Fitting a nanobody to UPF0102 protein ID47_10260

The surface our nanobody covers on ID47_10260, a UPF0102 protein from Alphaproteobacteria, takes in one face of a helix, the loop after it, a strand and a stretch near the chain's end. All structures and binding outcomes here are computed, not measured.

The target: MKWTSYTKGLAAEYLASLFLLFKGYIPQARRYKTPWGEIDLIVKRGKTLVFVEVKKRKYLNCGLEAITAKQRKRIEKAGQVYLGSVNIDFNTVRFDVVIATPKRFYHLKDAWRTV

The starting nanobody: DVQLVESGGGLVQPGGSLRLSCAASESISSTQAMAWYRQGPGEQRELVAVIYSLGVTKYADSVKGRFTISRDNAKNMVYLLMSNLRPEDTAVYYCNRDSDGPWGQGTQVTVSS

Here is the predicted structure of the unmutated complex.
């Protein structure tokens, strides 16, 4: 499915949420903010809870899916806060990246793991 | 196929302490939650404690402040430190990857004077 008309402008994160919903990822939160960090999207499929960073790009570029160590730490800290605040049934946490381009969305599963 | 083996149970007096251990036959991914369950005589199996990736822990209300779950990923071990034990804590304790089977034999904890 192409979402080219929906990847532009303010709503890229919302459209990424819809893209993931079509793939069976049920939204849990958007723009989950804490004093220590923020997560663009939190979604769940089956027993997997996924923290998602949405990156906007003109073109898909393999080097652009990289997330800095600083940004990874901020997402992880916000994830700790989220996990402490909810009663969601899951047994795996995953960190994904969605790359939004004018043409389509690309889903990079399991983009990094905590040490 | 990962096997989980529980140990450390025994007979203990009320107010006593035990540390349960759960050994995995293979490396457990740091992304997977690990949990302790228990089943008393004639009762349904209940969740006691969970440790998620990122180190967040959660406990059943009946054991909060008395039990501590921890994990050592380098050793493929999960622990449950139980303190201030009460007769109602008597049960077979099971370790699992949060919610799914198969279940091991478990380890019996008996709290009796």
């Amino acid at each position: 499915m192409k979402w080219t008309s929906y990847t532009k402008g303010l709503a890229a994160e919302y459209l990424a949420s819809l893209f993931l919903l079509f793939k069976g990822y049920i939204p849990q939160a958007r723009r989950y903010k804490t004093p220590w960090g923020e997560i663009d999207l939190i979604v769940k499929r089956g027993k997997t809870l996924v923290f998602v960073e949405v990156k906007k790009r003109k073109y898909l570029n393999c080097g652009l899916e990289a997330i800095t160590a600083k940004q990874r730490k901020r997402i992880e800290k916000a994830g700790q806060v989220y996990l402490g605040s909810v009663n969601i049934d899951f047994n795996t946490v995953r960190f994904d990246v969605v790359i939004a381009t004018p043409k389509r969305f690309y889903h990079l599963k399991d983009a990094w793991r905590t040490v | 196929d990962v096997q989980l083996v529980e140990s450390g149970g025994g007979l203990v007096q009320p107010g006593g302490s035990l540390r349960l251990s759960c050994a995995a036959s293979e490396s457990i991914s740091s992304t997977q939650a690990m949990a302790w369950y228990r089943q008393g005589p004639g009762e349904q199996r209940e969740l006691v404690a969970v440790i998620y990736s990122l180190g967040v822990t959660k406990y059943a209300d009946s054991v909060k402040g008395r039990f501590t779950i921890s994990r050592d990923n380098a050793k493929n071990m999960v622990y449950l430190l139980m303190s201030n034990l009460r007769p109602e804590d008597t049960a077979v304790y099971y370790c699992n990857r949060d919610s799914d089977g198969p279940w091991g034999q478990g380890t019996q904890v008996t709290v009796s004077s």

Numbering runs sequentially along each chain, with no antibody scheme. The binder's CDR1 loop meets the target's strand, CDR2 reaches the helix, and CDR3 sits by the loop. Each trial alters the working design, the best so far, and every change is in the binder.

Problem: Does S to G at position 30 retain, exceed or fall short of the starting design's binding?

Solution: It falls far short in the prediction. S30, in CDR1, only grazes the target's T114, yet the variant has no reliable pose. That slim contact explains little; glycine may make the loop too flexible.

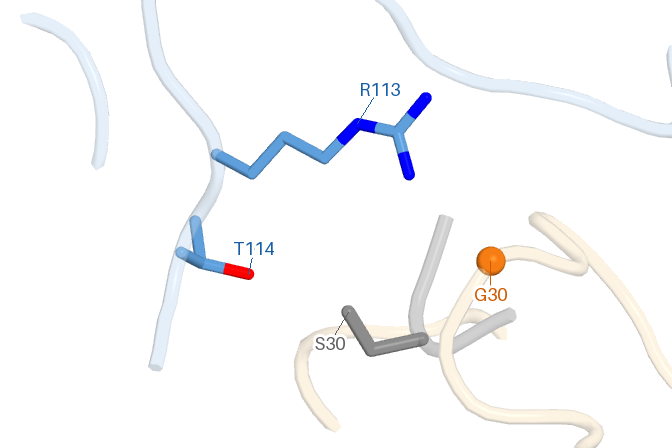
S to G at position 30, overlaid on the earlier pose near target R113 and T114, with the old side chain gray, the new orange and the target blue. Each close-up shows one of several predicted models, with close polar atoms joined by dashes; a bond that most other predictions lack is treated as absent in the text.

Problem: Does Y to F at position 52 weaken or strengthen binding?

Solution: It greatly weakens predicted binding. Y52, in CDR2, rests against the target's F90, and the variant cannot be placed with confidence. Phenylalanine keeps the ring, so the contacts leave this unexplained.

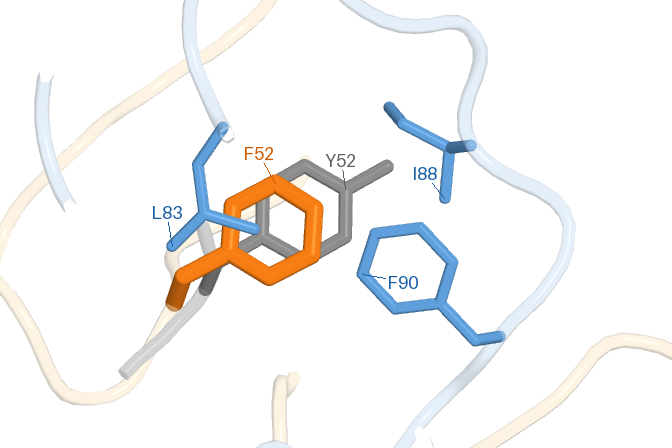
Y to F at position 52, with target L83, I88 and F90.

Problem: Is binding gained or reduced with D to K at position 98?

Solution: Gained, by prediction. In CDR3, D98 sits near the target's D89, another negative charge. Lysine forms a salt bridge there, keeps the packing on the target's N91, and adds hydrogen bonds involving its F90 and N91. The binder's S29 also picks up a bond to target R113. Turning repulsion into attraction is the likely benefit, and K98 joins the working design.

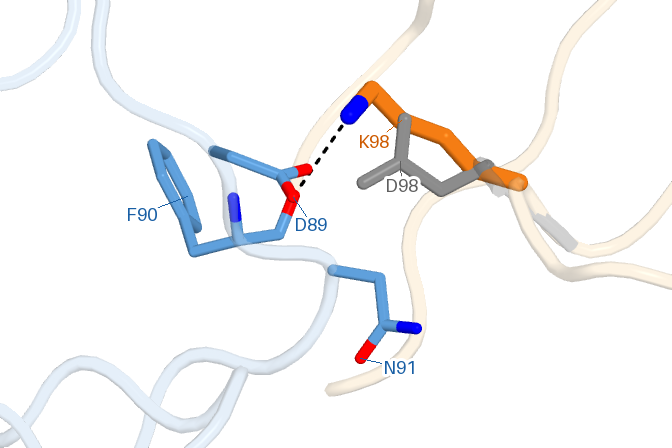
D to K at position 98, with target D89, F90 and N91.

Problem: Is L to Y at position 54 beneficial, detrimental or neutral?

Solution: Strongly detrimental, as modelled. This CDR2 leucine nestles against the target's helix at E76, G79, Q80 and L83, and against F95 on the strand. Tyrosine yields no dependable pose, perhaps because its rigid ring is too large for the spot.

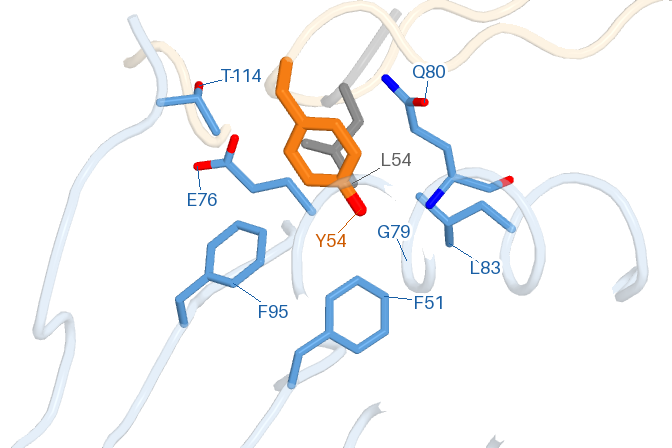
L to Y at position 54, with target E76, Q80, L83 and F95.

Problem: With Q to L at position 32 and R to P at position 97, is the nanobody a tighter or looser binder?

Solution: Much looser, the prediction says, with no trustworthy pose. Q32 in CDR1 hydrogen-bonds to the backbone of target N91, which a leucine side chain cannot do. R97 in CDR3 only brushes N91, but proline could distort the binder's backbone. Either might be responsible.

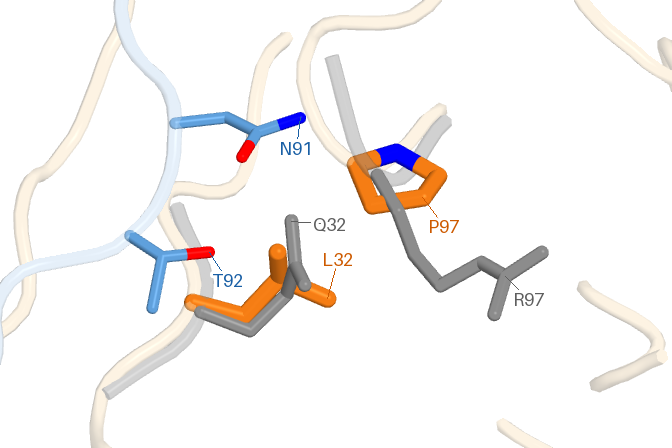
Q to L at position 32 and R to P at position 97, with target N91 and T92.

Problem: Does pairing Y to I at position 52 with R to K at position 97 retain, exceed or fall short of the working design's binding?

Solution: It roughly retains predicted binding. Position 52 trades the target's F90 for L83 and I88, while 97 stays peripheral. The binder's K98 loses its salt bridge and earlier hydrogen bonds, but it and K58 now touch target I88. Gains and losses appear to cancel, and the working design stays.

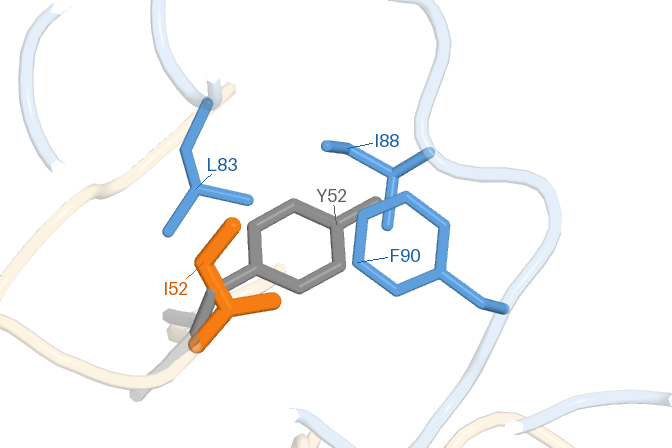
Y to I at position 52, with target L83, I88 and F90.

Problem: Do S to A at position 29 and S to T at position 30 weaken or strengthen binding?

Solution: They sharply weaken computed binding, leaving the pose uncertain. Alanine lacks the hydroxyl that serine offers the target's R113, and threonine adds a branch where S30 skims R113 and T114. The two effects cannot be separated.

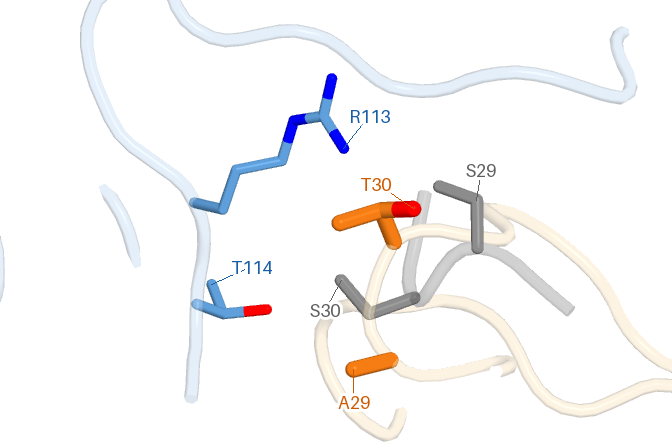
S to A at position 29 and S to T at position 30, with target R113 and T114.

Problem: Is binding gained or reduced with T to S at position 31 and K to L at position 58?

Solution: Greatly reduced in the model, which finds no convincing placement. T31 in CDR1 pairs backbones with the target's V93 and leans on R113. K58 in CDR2 bonds to the backbone of target L83 and V86. Serine offers less packing and leucine has no amino group, so both are suspects.

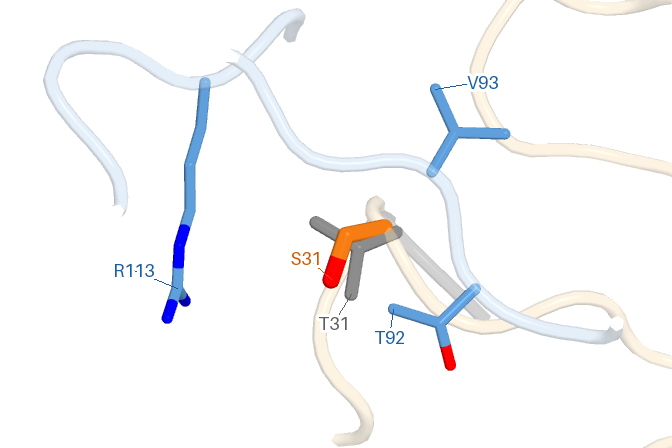
T to S at position 31, with target T92, V93 and R113.

Problem: Is K to D at position 58 beneficial, detrimental or neutral?

Solution: Predicted to be very detrimental, with no secure pose. K58 reaches the end of the target's helix, where exposed backbone oxygens welcome a positive hydrogen-bond donor. Short, negative aspartate probably cannot stand in.

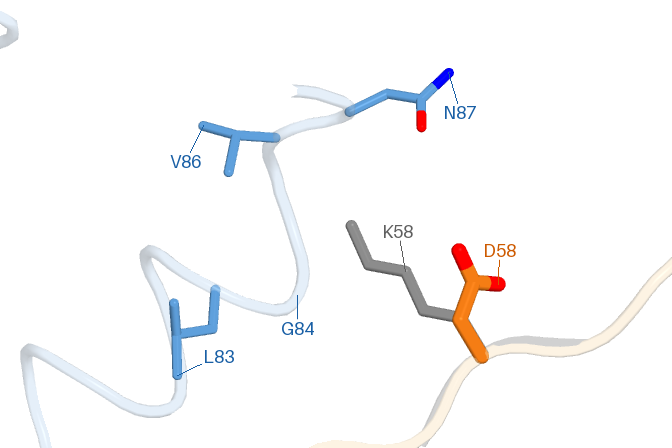
K to D at position 58, overlaid on the earlier pose near target L83, G84 and V86.

Problem: Does T to N at position 31 make a tighter or looser binder?

Solution: Tighter, as computed. Asparagine keeps the backbone pairing with target V93, adds another hydrogen bond to that backbone, and packs on V93 instead of R113. The binder's S30 gains a bond to target T114, though its L54 loses touch with target L83. An amide seems well suited to the strand's exposed edge, and N31 is carried forward.

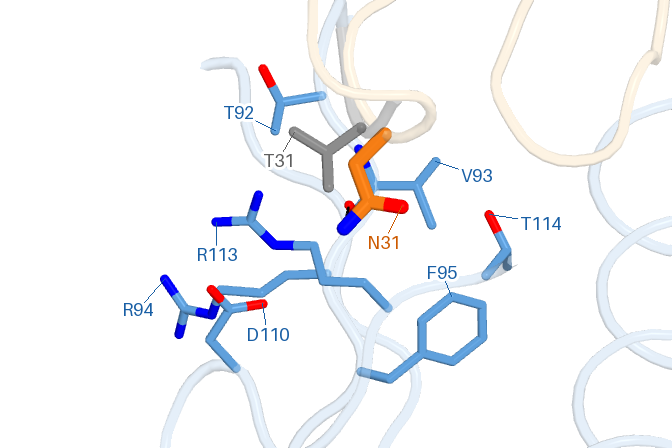
T to N at position 31, with target V93, R113 and T114.

Problem: Does S to W at position 53 retain, exceed or fall short of the working design's binding?

Solution: It is expected to fall far short. S53 in CDR2 lies against the target's V93. Tryptophan also reaches F95 and T114, hydrogen-bonding to the latter. However, the binder's S30 loses its bonds to T114, and its L54 leaves target G79. The big ring seems to make contacts at its neighbors' expense.

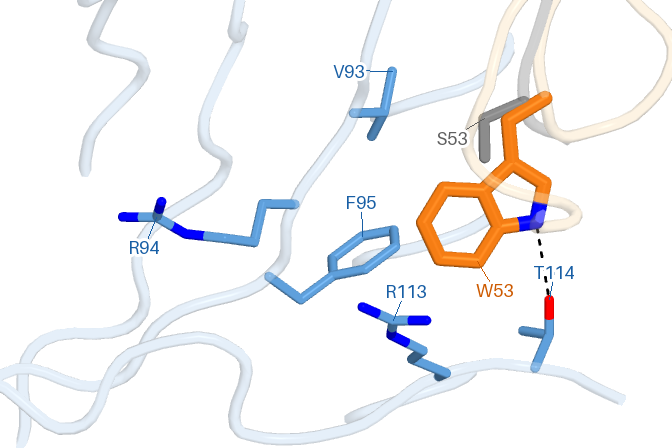
S to W at position 53, with target V93, F95 and T114.

Problem: Does N to W at position 31 weaken or strengthen binding?

Solution: It severely weakens modelled binding, and no clear pose emerges. Tryptophan removes the amide beside the target's V93 and probably crowds the close backbone pairing.

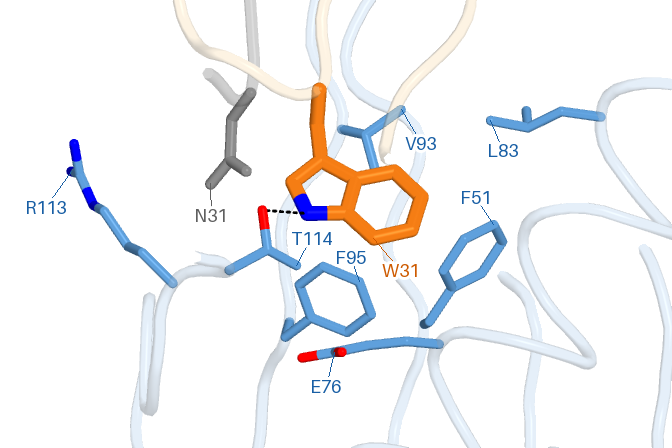
N to W at position 31, with target V93, F95 and R113.

Problem: Is binding gained or reduced with S to E at position 30 and Q to D at position 32?

Solution: Reduced, according to the prediction. Glutamate gives up serine's hydrogen bonds to target T114 and scarcely meets it. Aspartate keeps glutamine's bond to target T92 but loses the one to N91's backbone. Neither acid is a good donor, so either could contribute.

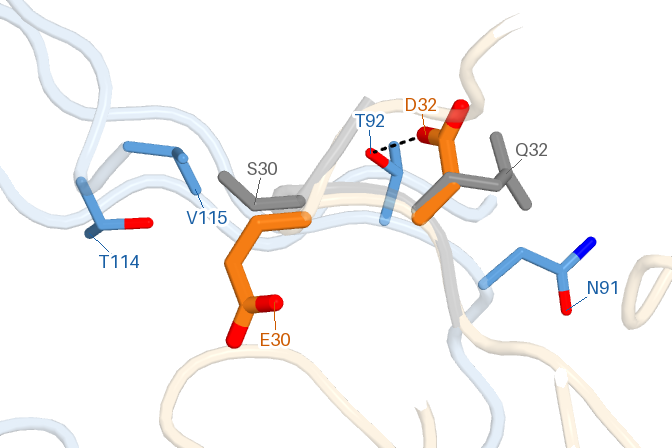
S to E at position 30 and Q to D at position 32, with target N91, T92 and T114.

Problem: Are S to T at position 53 and R to Q at position 97 together beneficial, detrimental or neutral?

Solution: Beneficial, by computation. Threonine stays against the target's V93 and adds a hydrogen bond to T114, as does the binder's N31, while its L54 loses contact with target F95. Position 97 still hardly touches N91. The visible gains are around 53, but neither change is tested alone. Both enter the working design.

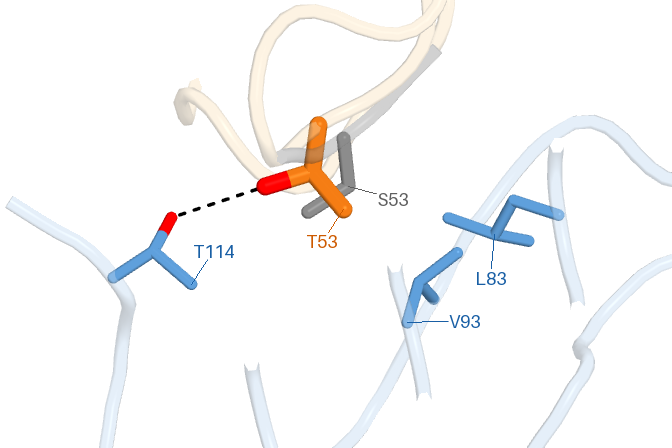
S to T at position 53, with target L83, V93 and T114.

Problem: Do S to N at position 29 and N to D at position 31 give a tighter or looser binder?

Solution: Neither; predicted affinity is about level. N29 packs against the target's R113 where serine made a hydrogen bond. D31 keeps the backbone pairing with V93 and the bond to T114, but loses the other V93 contacts and sits near the target's negative D110. The contacts do not show why this costs so little. The working design is unchanged.

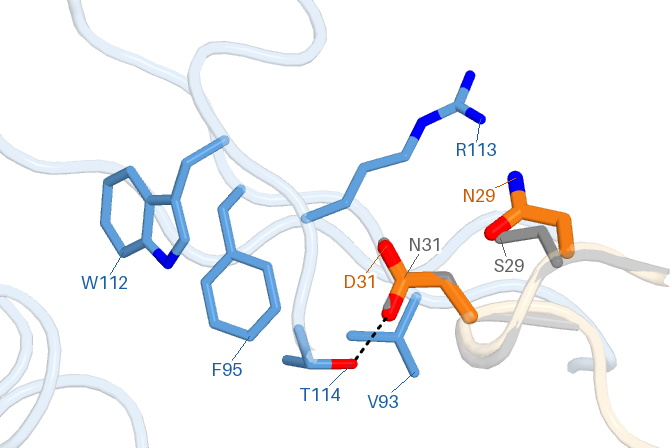
S to N at position 29 and N to D at position 31, with target V93, R113 and T114.

Problem: Does K to F at position 58 retain, exceed or fall short of the working design's binding?

Solution: The prediction falls far short, with no credible pose. Lysine packs on the target's G84 and bonds to the backbone of L83 and V86. Phenylalanine, like leucine and aspartate, lacks a side-chain donor, which may be the common difficulty.

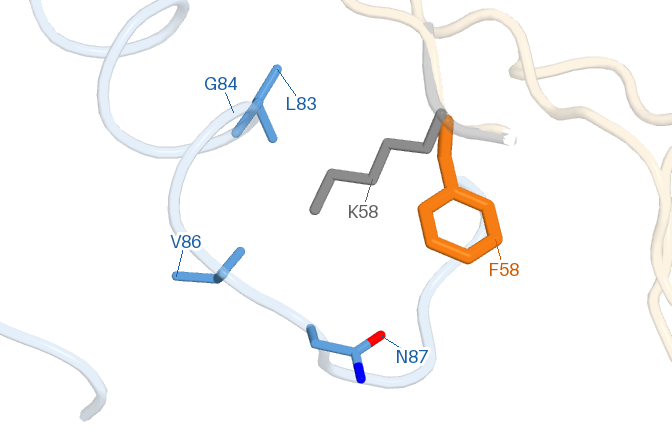
K to F at position 58, overlaid on the earlier pose near target L83, G84 and V86.

Problem: Do V to Y at position 56 and K to E at position 98 weaken or strengthen binding?

Solution: They greatly weaken predicted binding, and the pose is unresolved. Tyrosine adds bulk where V56 in CDR2 fits against the target's Q80 and L83. Glutamate replaces the salt-bridging lysine with a charge that should repel target D89. Either could be to blame.

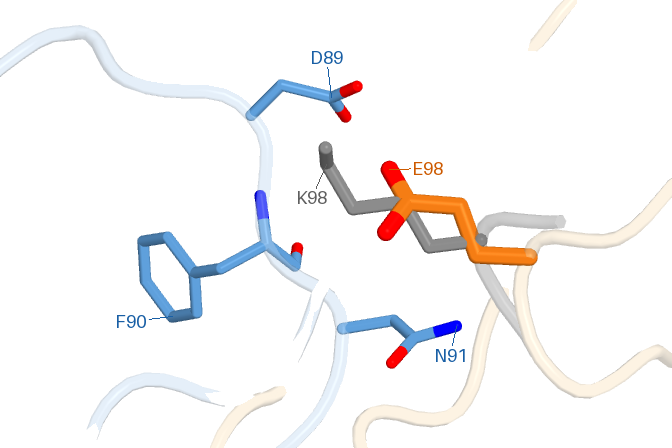
K to E at position 98, with target D89, F90 and N91.

The best design overall carries N31, T53, Q97 and K98. It is predicted to bind far better than the start, with a confidently modelled interface.

Its sequence: DVQLVESGGGLVQPGGSLRLSCAASESISSNQAMAWYRQGPGEQRELVAVIYTLGVTKYADSVKGRFTISRDNAKNMVYLLMSNLRPEDTAVYYCNQKSDGPWGQGTQVTVSS

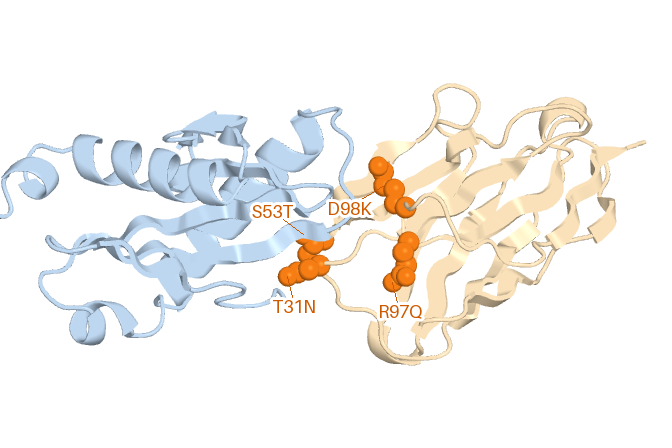
The final complex, with the target pale blue, the binder pale orange and side chains that differ from the start as orange spheres.

For this target, the predictions favor small polar residues at binder positions 29, 30 and 53, facing the target's R113 and T114. They favor amides at 31 and 32 along the target's N91 to V93, where the binder's N31 and A33 pair backbone to backbone. Against the helix, compact hydrophobic residues suit binder positions 54 and 56, and Y52 rests on target F90, though isoleucine is tolerated alongside K97. Lysine is preferred at 58, for the backbone oxygens at the helix's end, and at 98, opposite target D89.

The predictions argue against large rings at 31, 53 and 54, glycine at 30, phenylalanine at 52, losing the donor at 58, and an acid at 98.